# Designing a nanobody against the active-site face of a thioredoxin

A tryptophan just ahead of the catalytic cysteine pair is the most distinctive residue of this site on the target, a thioredoxin from Ligilactobacillus. The binder is a 121-residue nanobody. All structures are computed, and each gain or loss in binding is a prediction that no experiment has checked.

Target sequence: MNSETFAHKTAQGLVLVDFYADWCGPCKLLAPVLKTLEQEFGEQIKFVKVDVQQDQDLAVANNVMSIPTMLLFVDGVAKEKLTGYKHLADMRQYLTSKLEQYS

Starting nanobody: EVQLVESGGGLVQAGGSLRLSCAASGRTSGIKRVGWFRQAPGKERTFVARIEWSDGSTYYADSVKGRFTISRDNAKNTVYLQMNSLKPEDTAIYYCAALRYLTPYQYTLYWGQGTQVTVSS

Numbering runs sequentially along each chain and follows no antibody scheme. At the start, binder residues R33, F37, R50, A97 and L99 surround the tryptophan, target W23. CDR3 also forms backbone hydrogen bonds with target I67 and Y85, while framework residues meet target Q53, Q54 and Q56. Each design is built on and compared with the reference, meaning the best design up to that point.

## R to K at position 33, R to I at position 50, Y to P at position 105 and Q to M at position 106

Together these changes are predicted to impair binding, and they are not kept. In the reference, both arginines touch target W23, binder Y105 pairs with the backbone of target Y85, and binder Q106 hydrogen-bonds to target S66. The new design cannot be placed reliably. Proline lacks a backbone NH and methionine lacks glutamine's amide, so lost hydrogen bonds are plausible, but no single change can be blamed.

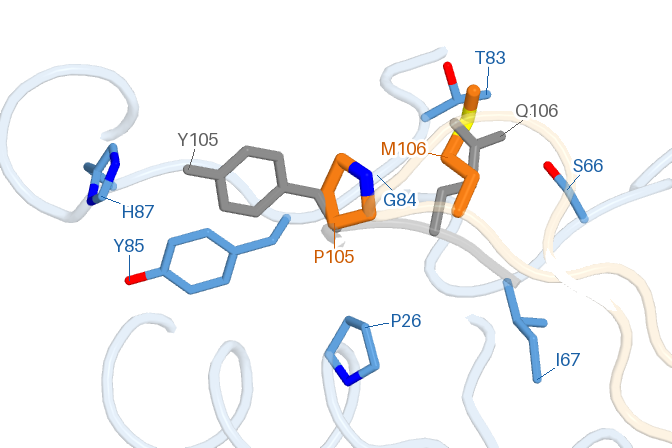
Q to M at position 106 and Y to P at position 105 near target S66, G84 and Y85, with old side chains gray, new ones orange and target residues blue. Each close-up shows one of several predicted models, with close polar atoms joined by dashes; the text counts only contacts that most of the models share.

## Y to D at position 107

The modelled interaction gets stronger, and this design becomes the reference. Like the tyrosine, the CDR3 aspartate lies against target P26 and pairs with the backbone of target I67. Nearby, binder Y105 gains contact with target G84, and binder Q106 hydrogen-bonds to that glycine's backbone. Target G25 and P26 begin a helix, where free backbone NH groups often favor a negative charge, which may explain the gain.

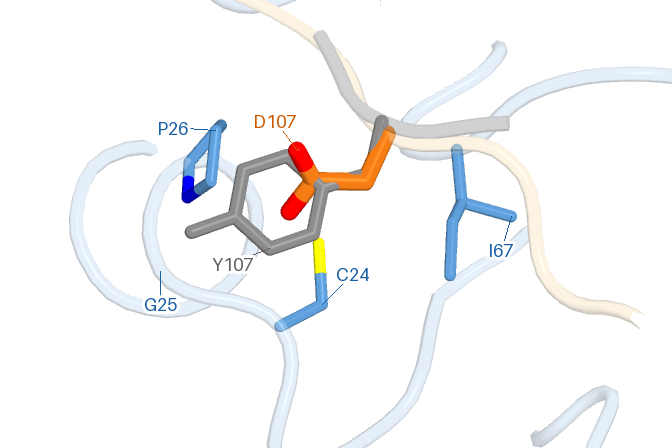
Y to D at position 107, with target C24, G25, P26 and I67.

## K to T at position 32, R to K at position 50, P to K at position 104 and L to W at position 109

This combination is predicted to weaken binding and is set aside. Binder W109 trades leucine's contact with target W23 for a broad patch comprising target V52, A59 and V64 through I67. Position 50 still touches W23, position 104 still grazes target P26, and position 32 loses its faint contact with P26. Binder Y105 leaves target G84. The large ring may displace CDR3, although its effect is not isolated.

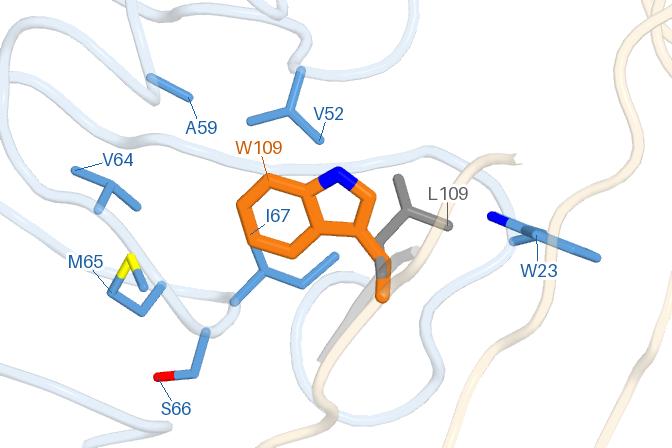
L to W at position 109, with target W23, V52, A59 and V64 through I67.

## R to K at position 33

Lysine is predicted to improve binding and enters the reference. In the preceding reference, the CDR1 arginine only rests against target W23. Lysine keeps that contact and hydrogen-bonds to the tryptophan's backbone, as arginine does in the starting design. Its smaller charged tip may reach the carbonyl more easily here, apparently outweighing the nearby positive charge of target K28.

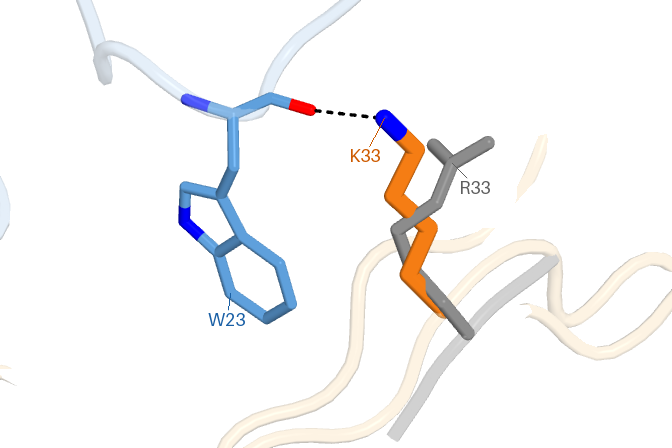
R to K at position 33, beside target W23.

## V to T at position 34, G to Q at position 35, L to F at position 99 and L to F at position 109

The modelled interaction gets much weaker, so the reference stands. Binder F99 leaves target W23 and C24 for A21, Q53 and I67, while binder F109 leaves W23 and spreads toward target V52, A59 and V64 through I67. In CDR1, Q35 presses on W23 and T34 has no steady contact. Binder K33 loses its hydrogen bond and A97 loses W23, suggesting that the added bulk disrupts the fit around the tryptophan.

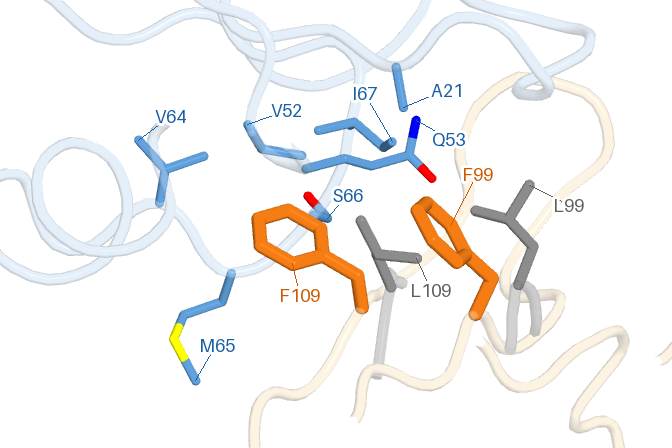
L to F at positions 99 and 109, with target A21, V52, Q53 and V64 through I67.

## Y to D at position 105

Predicted binding is essentially unchanged, and the reference keeps tyrosine. Aspartate preserves the contacts with target G84 and Y85, including the backbone pairing, although binder Q106 loses its contact with target T83 and its hydrogen bond to G84. This CDR3 position seems to work through its main chain, with little need for a ring.

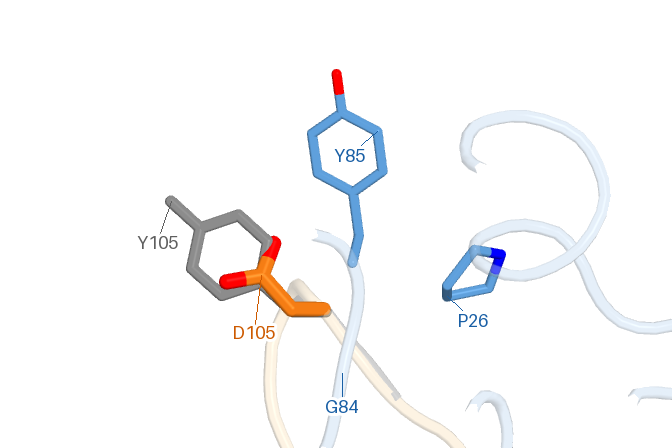
Y to D at position 105, with target P26, G84 and Y85.

## L to G at position 109

Glycine is predicted to impair binding severely and is rejected. Leucine sits against target W23 and I67, whereas the glycine design yields no dependable model of the complex. Removing the side chain probably leaves hydrophobic surface uncovered and makes CDR3 more flexible.

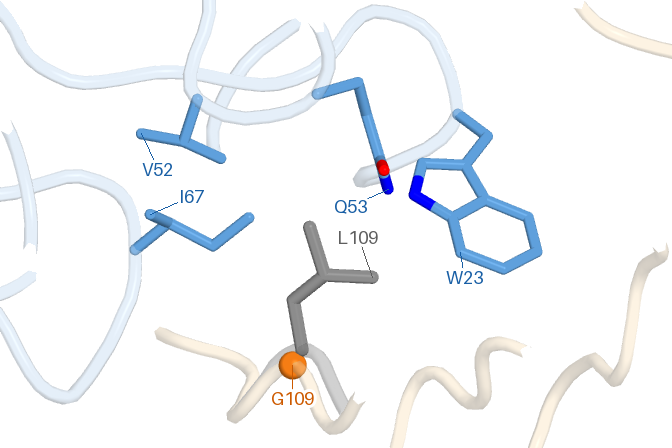
L to G at position 109, with target W23, V52, Q53 and I67.

## L to K at position 99, Y to D at position 105, Q to D at position 106 and L to V at position 109

A large weakening of binding is predicted, and the design is dropped. Its position on the target is uncertain, so only the old contacts offer clues. A charge replaces the leucine against target W23 and C24, a shorter acid replaces the glutamine bonded to target S66 and G84, and a smaller side chain replaces the leucine against target I67. The aspartate at binder position 105 is tolerated alone, which points toward the other changes or their combination.

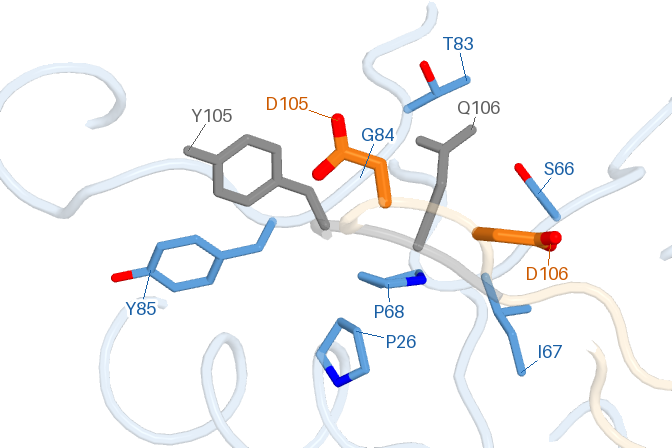
Q to D at position 106 and Y to D at position 105, laid onto the earlier design's pose, with target S66, T83, G84 and Y85.

## P to L at position 104

This change is predicted to weaken binding, and proline stays. Either residue makes only marginal contact with target P26, but with leucine, binder Q106 no longer packs against target S66. The proline may therefore act indirectly, by holding CDR3 in shape.

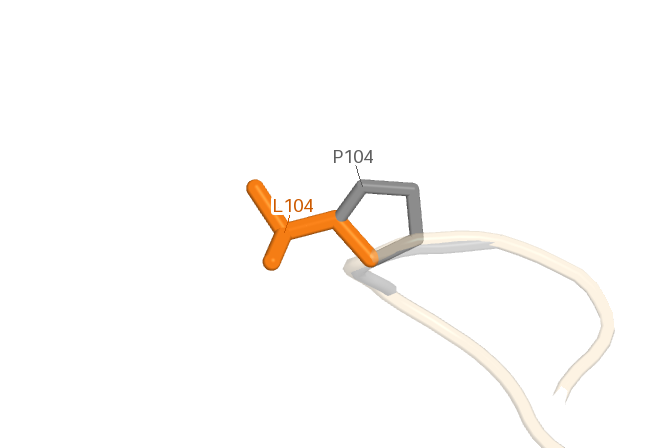
P to L at position 104, with no target residue close enough to be drawn.

## R to I at position 50

The modelled interaction stays about level, and arginine is retained. Isoleucine touches target W23 as arginine does, while binder Q106 loses its hydrogen bond to target G84. In this reference, a nonpolar surface at this CDR2 position appears sufficient.

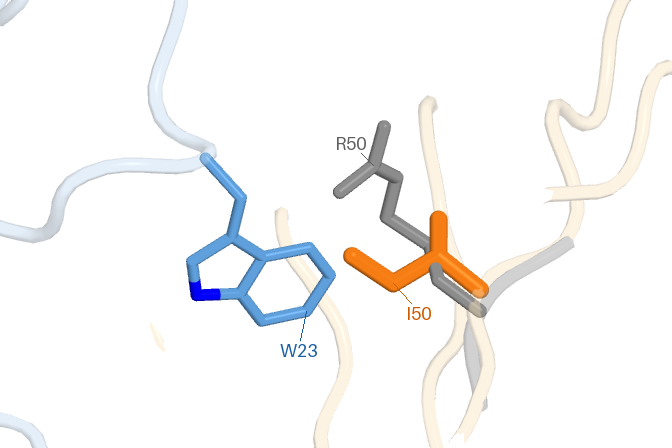
R to I at position 50, beside target W23.

## G to F at position 35

Phenylalanine is predicted to impair binding and is not adopted. It makes real contact with target W23, which glycine only skims. However, binder K33 loses its hydrogen bond to the W23 backbone, and binder F37 loses touch with that residue. The glycine probably leaves room that the tryptophan needs.

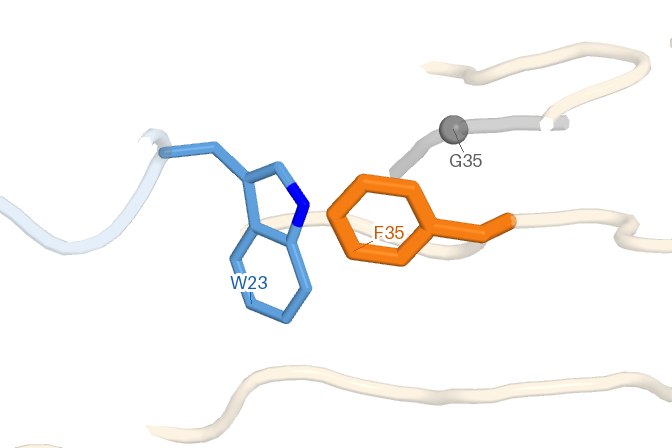
G to F at position 35, beside target W23.

## V to L at position 34, G to A at position 35, L to I at position 99 and D to Y at position 107

The modelled interaction gets far weaker, and none of these changes is kept. No binding geometry emerges with confidence. Three changes reshape side chains around target W23, and the fourth removes the acid beside target C24 and P26. That reversal of an earlier gain probably contributes, but the shares cannot be separated.

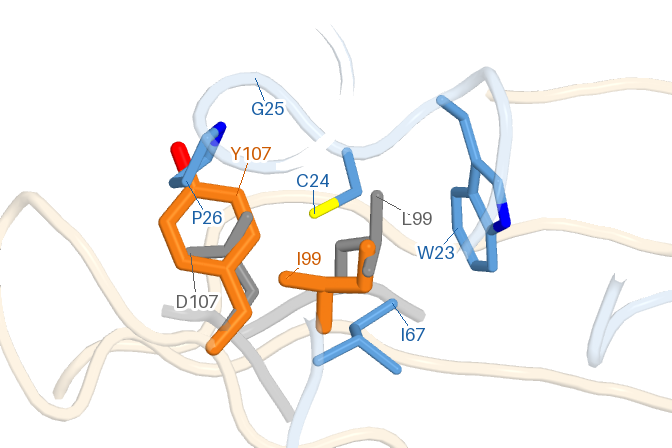
D to Y at position 107 and L to I at position 99, with target W23, C24, G25, P26 and I67.

## A to I at position 97, Y to D at position 105, D to E at position 107 and L to P at position 109

These CDR3 changes are predicted to strengthen binding greatly, and all pass into the reference. Binder E107 keeps the aspartate's contacts and adds a hydrogen bond to the backbone of target G25, plausibly through its longer reach. Binder P109 exchanges target W23 for V52 and S66 while keeping I67, and may stiffen the loop. Binder I97 touches target Q53 where alanine touched W23, and D105 preserves the pairing with target Y85.

Elsewhere, binder R50 gains a salt bridge with target D22, W111 a hydrogen bond to the backbone of target V52, and R45 a contact with target Q54. Binder K33 is no longer close to target K28, while F37 loses target W23 and Q106 loses target T83. The interface appears to resettle as a whole, and the credit belongs to the combination.

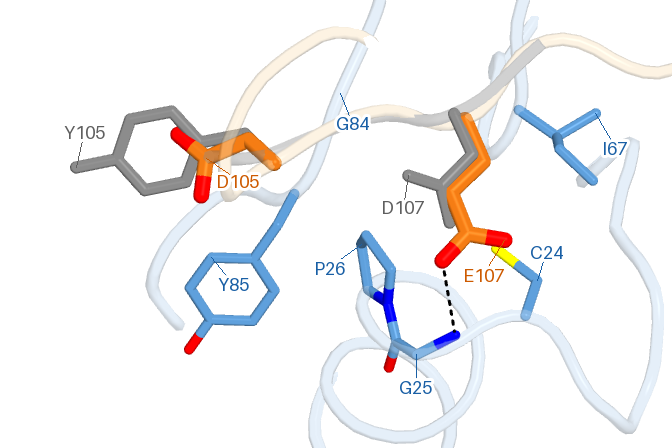
D to E at position 107 and Y to D at position 105, with target C24, G25, P26, I67, G84 and Y85.

## K to N at position 33, I to F at position 51, L to F at position 99 and P to A at position 109

Binding is predicted to weaken, leaving the reference in place. Binder N33 only brushes target W23, without lysine's hydrogen bond, and F51 loses isoleucine's slight contact there. Binder F99 again abandons target W23 and C24 for A21, Q53 and I67. Binder A109 merely grazes target V52 and M65, replacing proline's firmer packing. The salt bridge to target D22 and the contact between binder W111 and target A59 also disappear, so the cost may be widely spread.

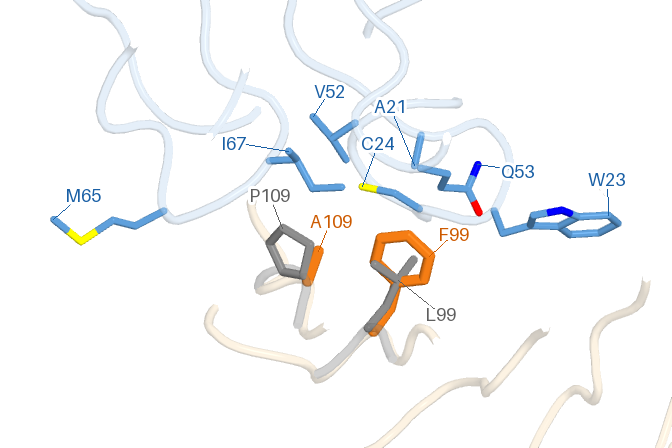
L to F at position 99 and P to A at position 109, with target A21, W23, C24, V52, Q53 and I67.

## D to N at position 105

Asparagine has little predicted effect on binding and is not carried forward. It keeps the contacts with target G84 and Y85 and the backbone hydrogen bond, although binder Q106 stops packing against target S66. The negative charge appears dispensable here.

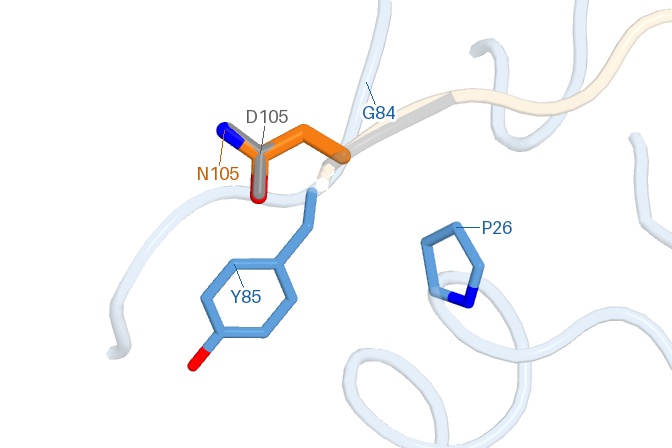
D to N at position 105, with target P26, G84 and Y85.

## V to M at position 34, I to L at position 51, E to I at position 107 and T to F at position 108

This set is predicted to impair binding heavily and is discarded. The design has no trustworthy placement. In the reference, binder V34 and I51 lie at the edge of target W23, and T108 lightly touches target M65 and S66. Isoleucine cannot supply the side-chain hydrogen bond from binder E107 to target G25, a likely but unproven part of the loss.

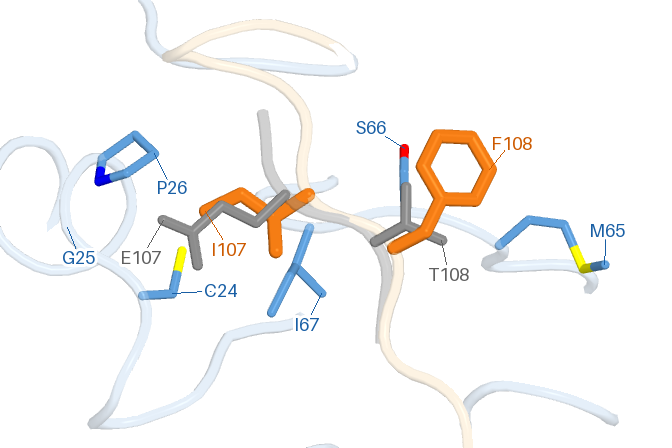
E to I at position 107 and T to F at position 108, with target G25, P26, M65, S66 and I67.

## V to W at position 34

Predicted binding holds roughly steady, and valine remains. Despite its size, the new CDR1 tryptophan makes no more contact with target W23 than valine does, which suggests that this side chain points away from the interface.

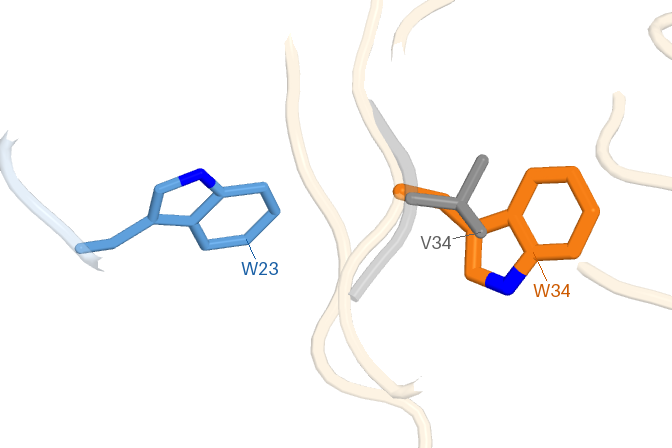
V to W at position 34, with target W23.

## D to S at position 105

The modelled interaction is about as strong as before, so aspartate stays. Serine also lies against target G84 and Y85 and keeps the backbone pairing, again consistent with a main-chain role.

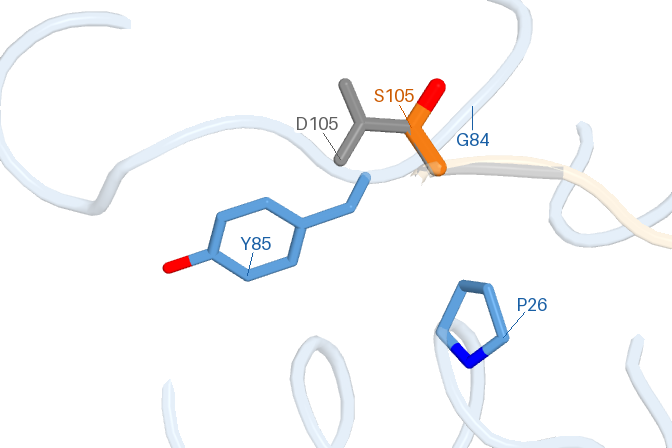
D to S at position 105, with target P26, G84 and Y85.

## K to I at position 33, R to V at position 50, I to R at position 97 and D to Q at position 105

These changes are predicted to weaken binding sharply and are not retained. The complex cannot be modelled with confidence. Binder I33 and V50 lack the groups that bond to the target W23 backbone and to target D22, while R97 puts a long, charged side chain where isoleucine meets target Q53. Given the tolerance at binder position 105, glutamine is the least likely cause.

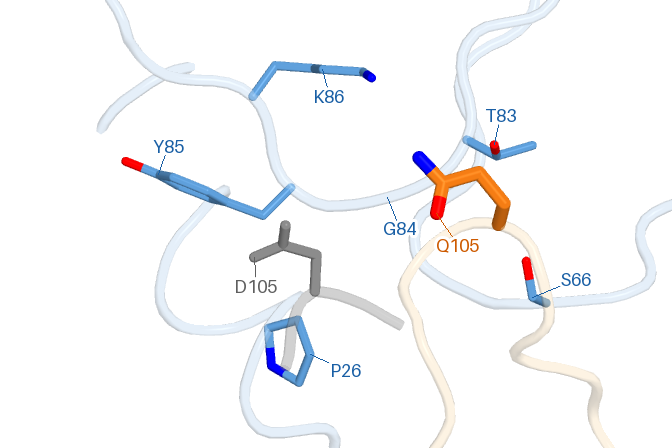
D to Q at position 105, laid onto the earlier design's pose, with target P26, G84, Y85 and K86.

## The final design and what the target favors

The best design overall differs from the start in carrying K33, I97, D105, E107 and P109. Its predicted binding is much stronger, and its interface is modelled with confidence.

Final sequence: EVQLVESGGGLVQAGGSLRLSCAASGRTSGIKKVGWFRQAPGKERTFVARIEWSDGSTYYADSVKGRFTISRDNAKNTVYLQMNSLKPEDTAIYYCIALRYLTPDQETPYWGQGTQVTVSS

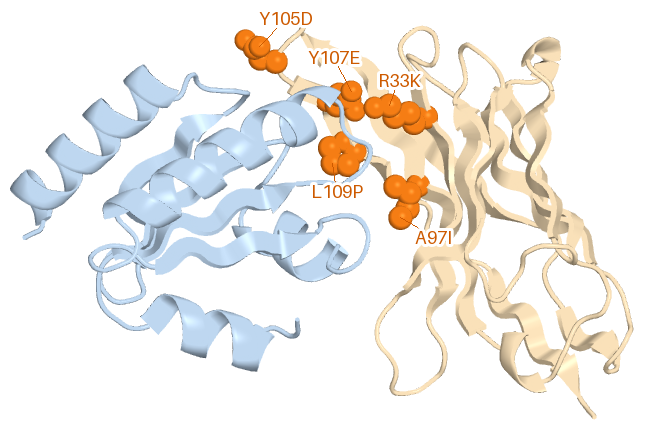
The whole final complex, with the target pale blue, the binder pale orange and side chains that differ from the start as orange spheres.

Around target W23, the predictions favor lysine at binder position 33 for the backbone hydrogen bond, leucine at 99 for packing and glycine at 35 for space. Arginine at 50 reaches target D22, although the value of that salt bridge is not tested alone.

Along CDR3, they favor an acid at binder position 107, facing the helix start at target G25 and P26, and intact backbone pairing with target I67 and Y85. Position 105 accepts tyrosine, aspartate, asparagine or serine, while proline at 104 and the glutamine at 106, bonded to target S66, appear worth keeping. Position 109 seems to need a moderately sized nonpolar side chain against target I67. Proline there and isoleucine at 97 are supported only as part of a combination. Framework F37, R45 and W111 complete the interface against target V52 to A59.

The predictions argue against glycine at binder position 109, phenylalanine at 35 and leucine at 104. Less directly, they disfavor aromatic rings at 99 or 109, positive charges at 97 or 99 and loss of the acid at 107. Extra contact from a bulky side chain does not by itself improve predicted binding to this target.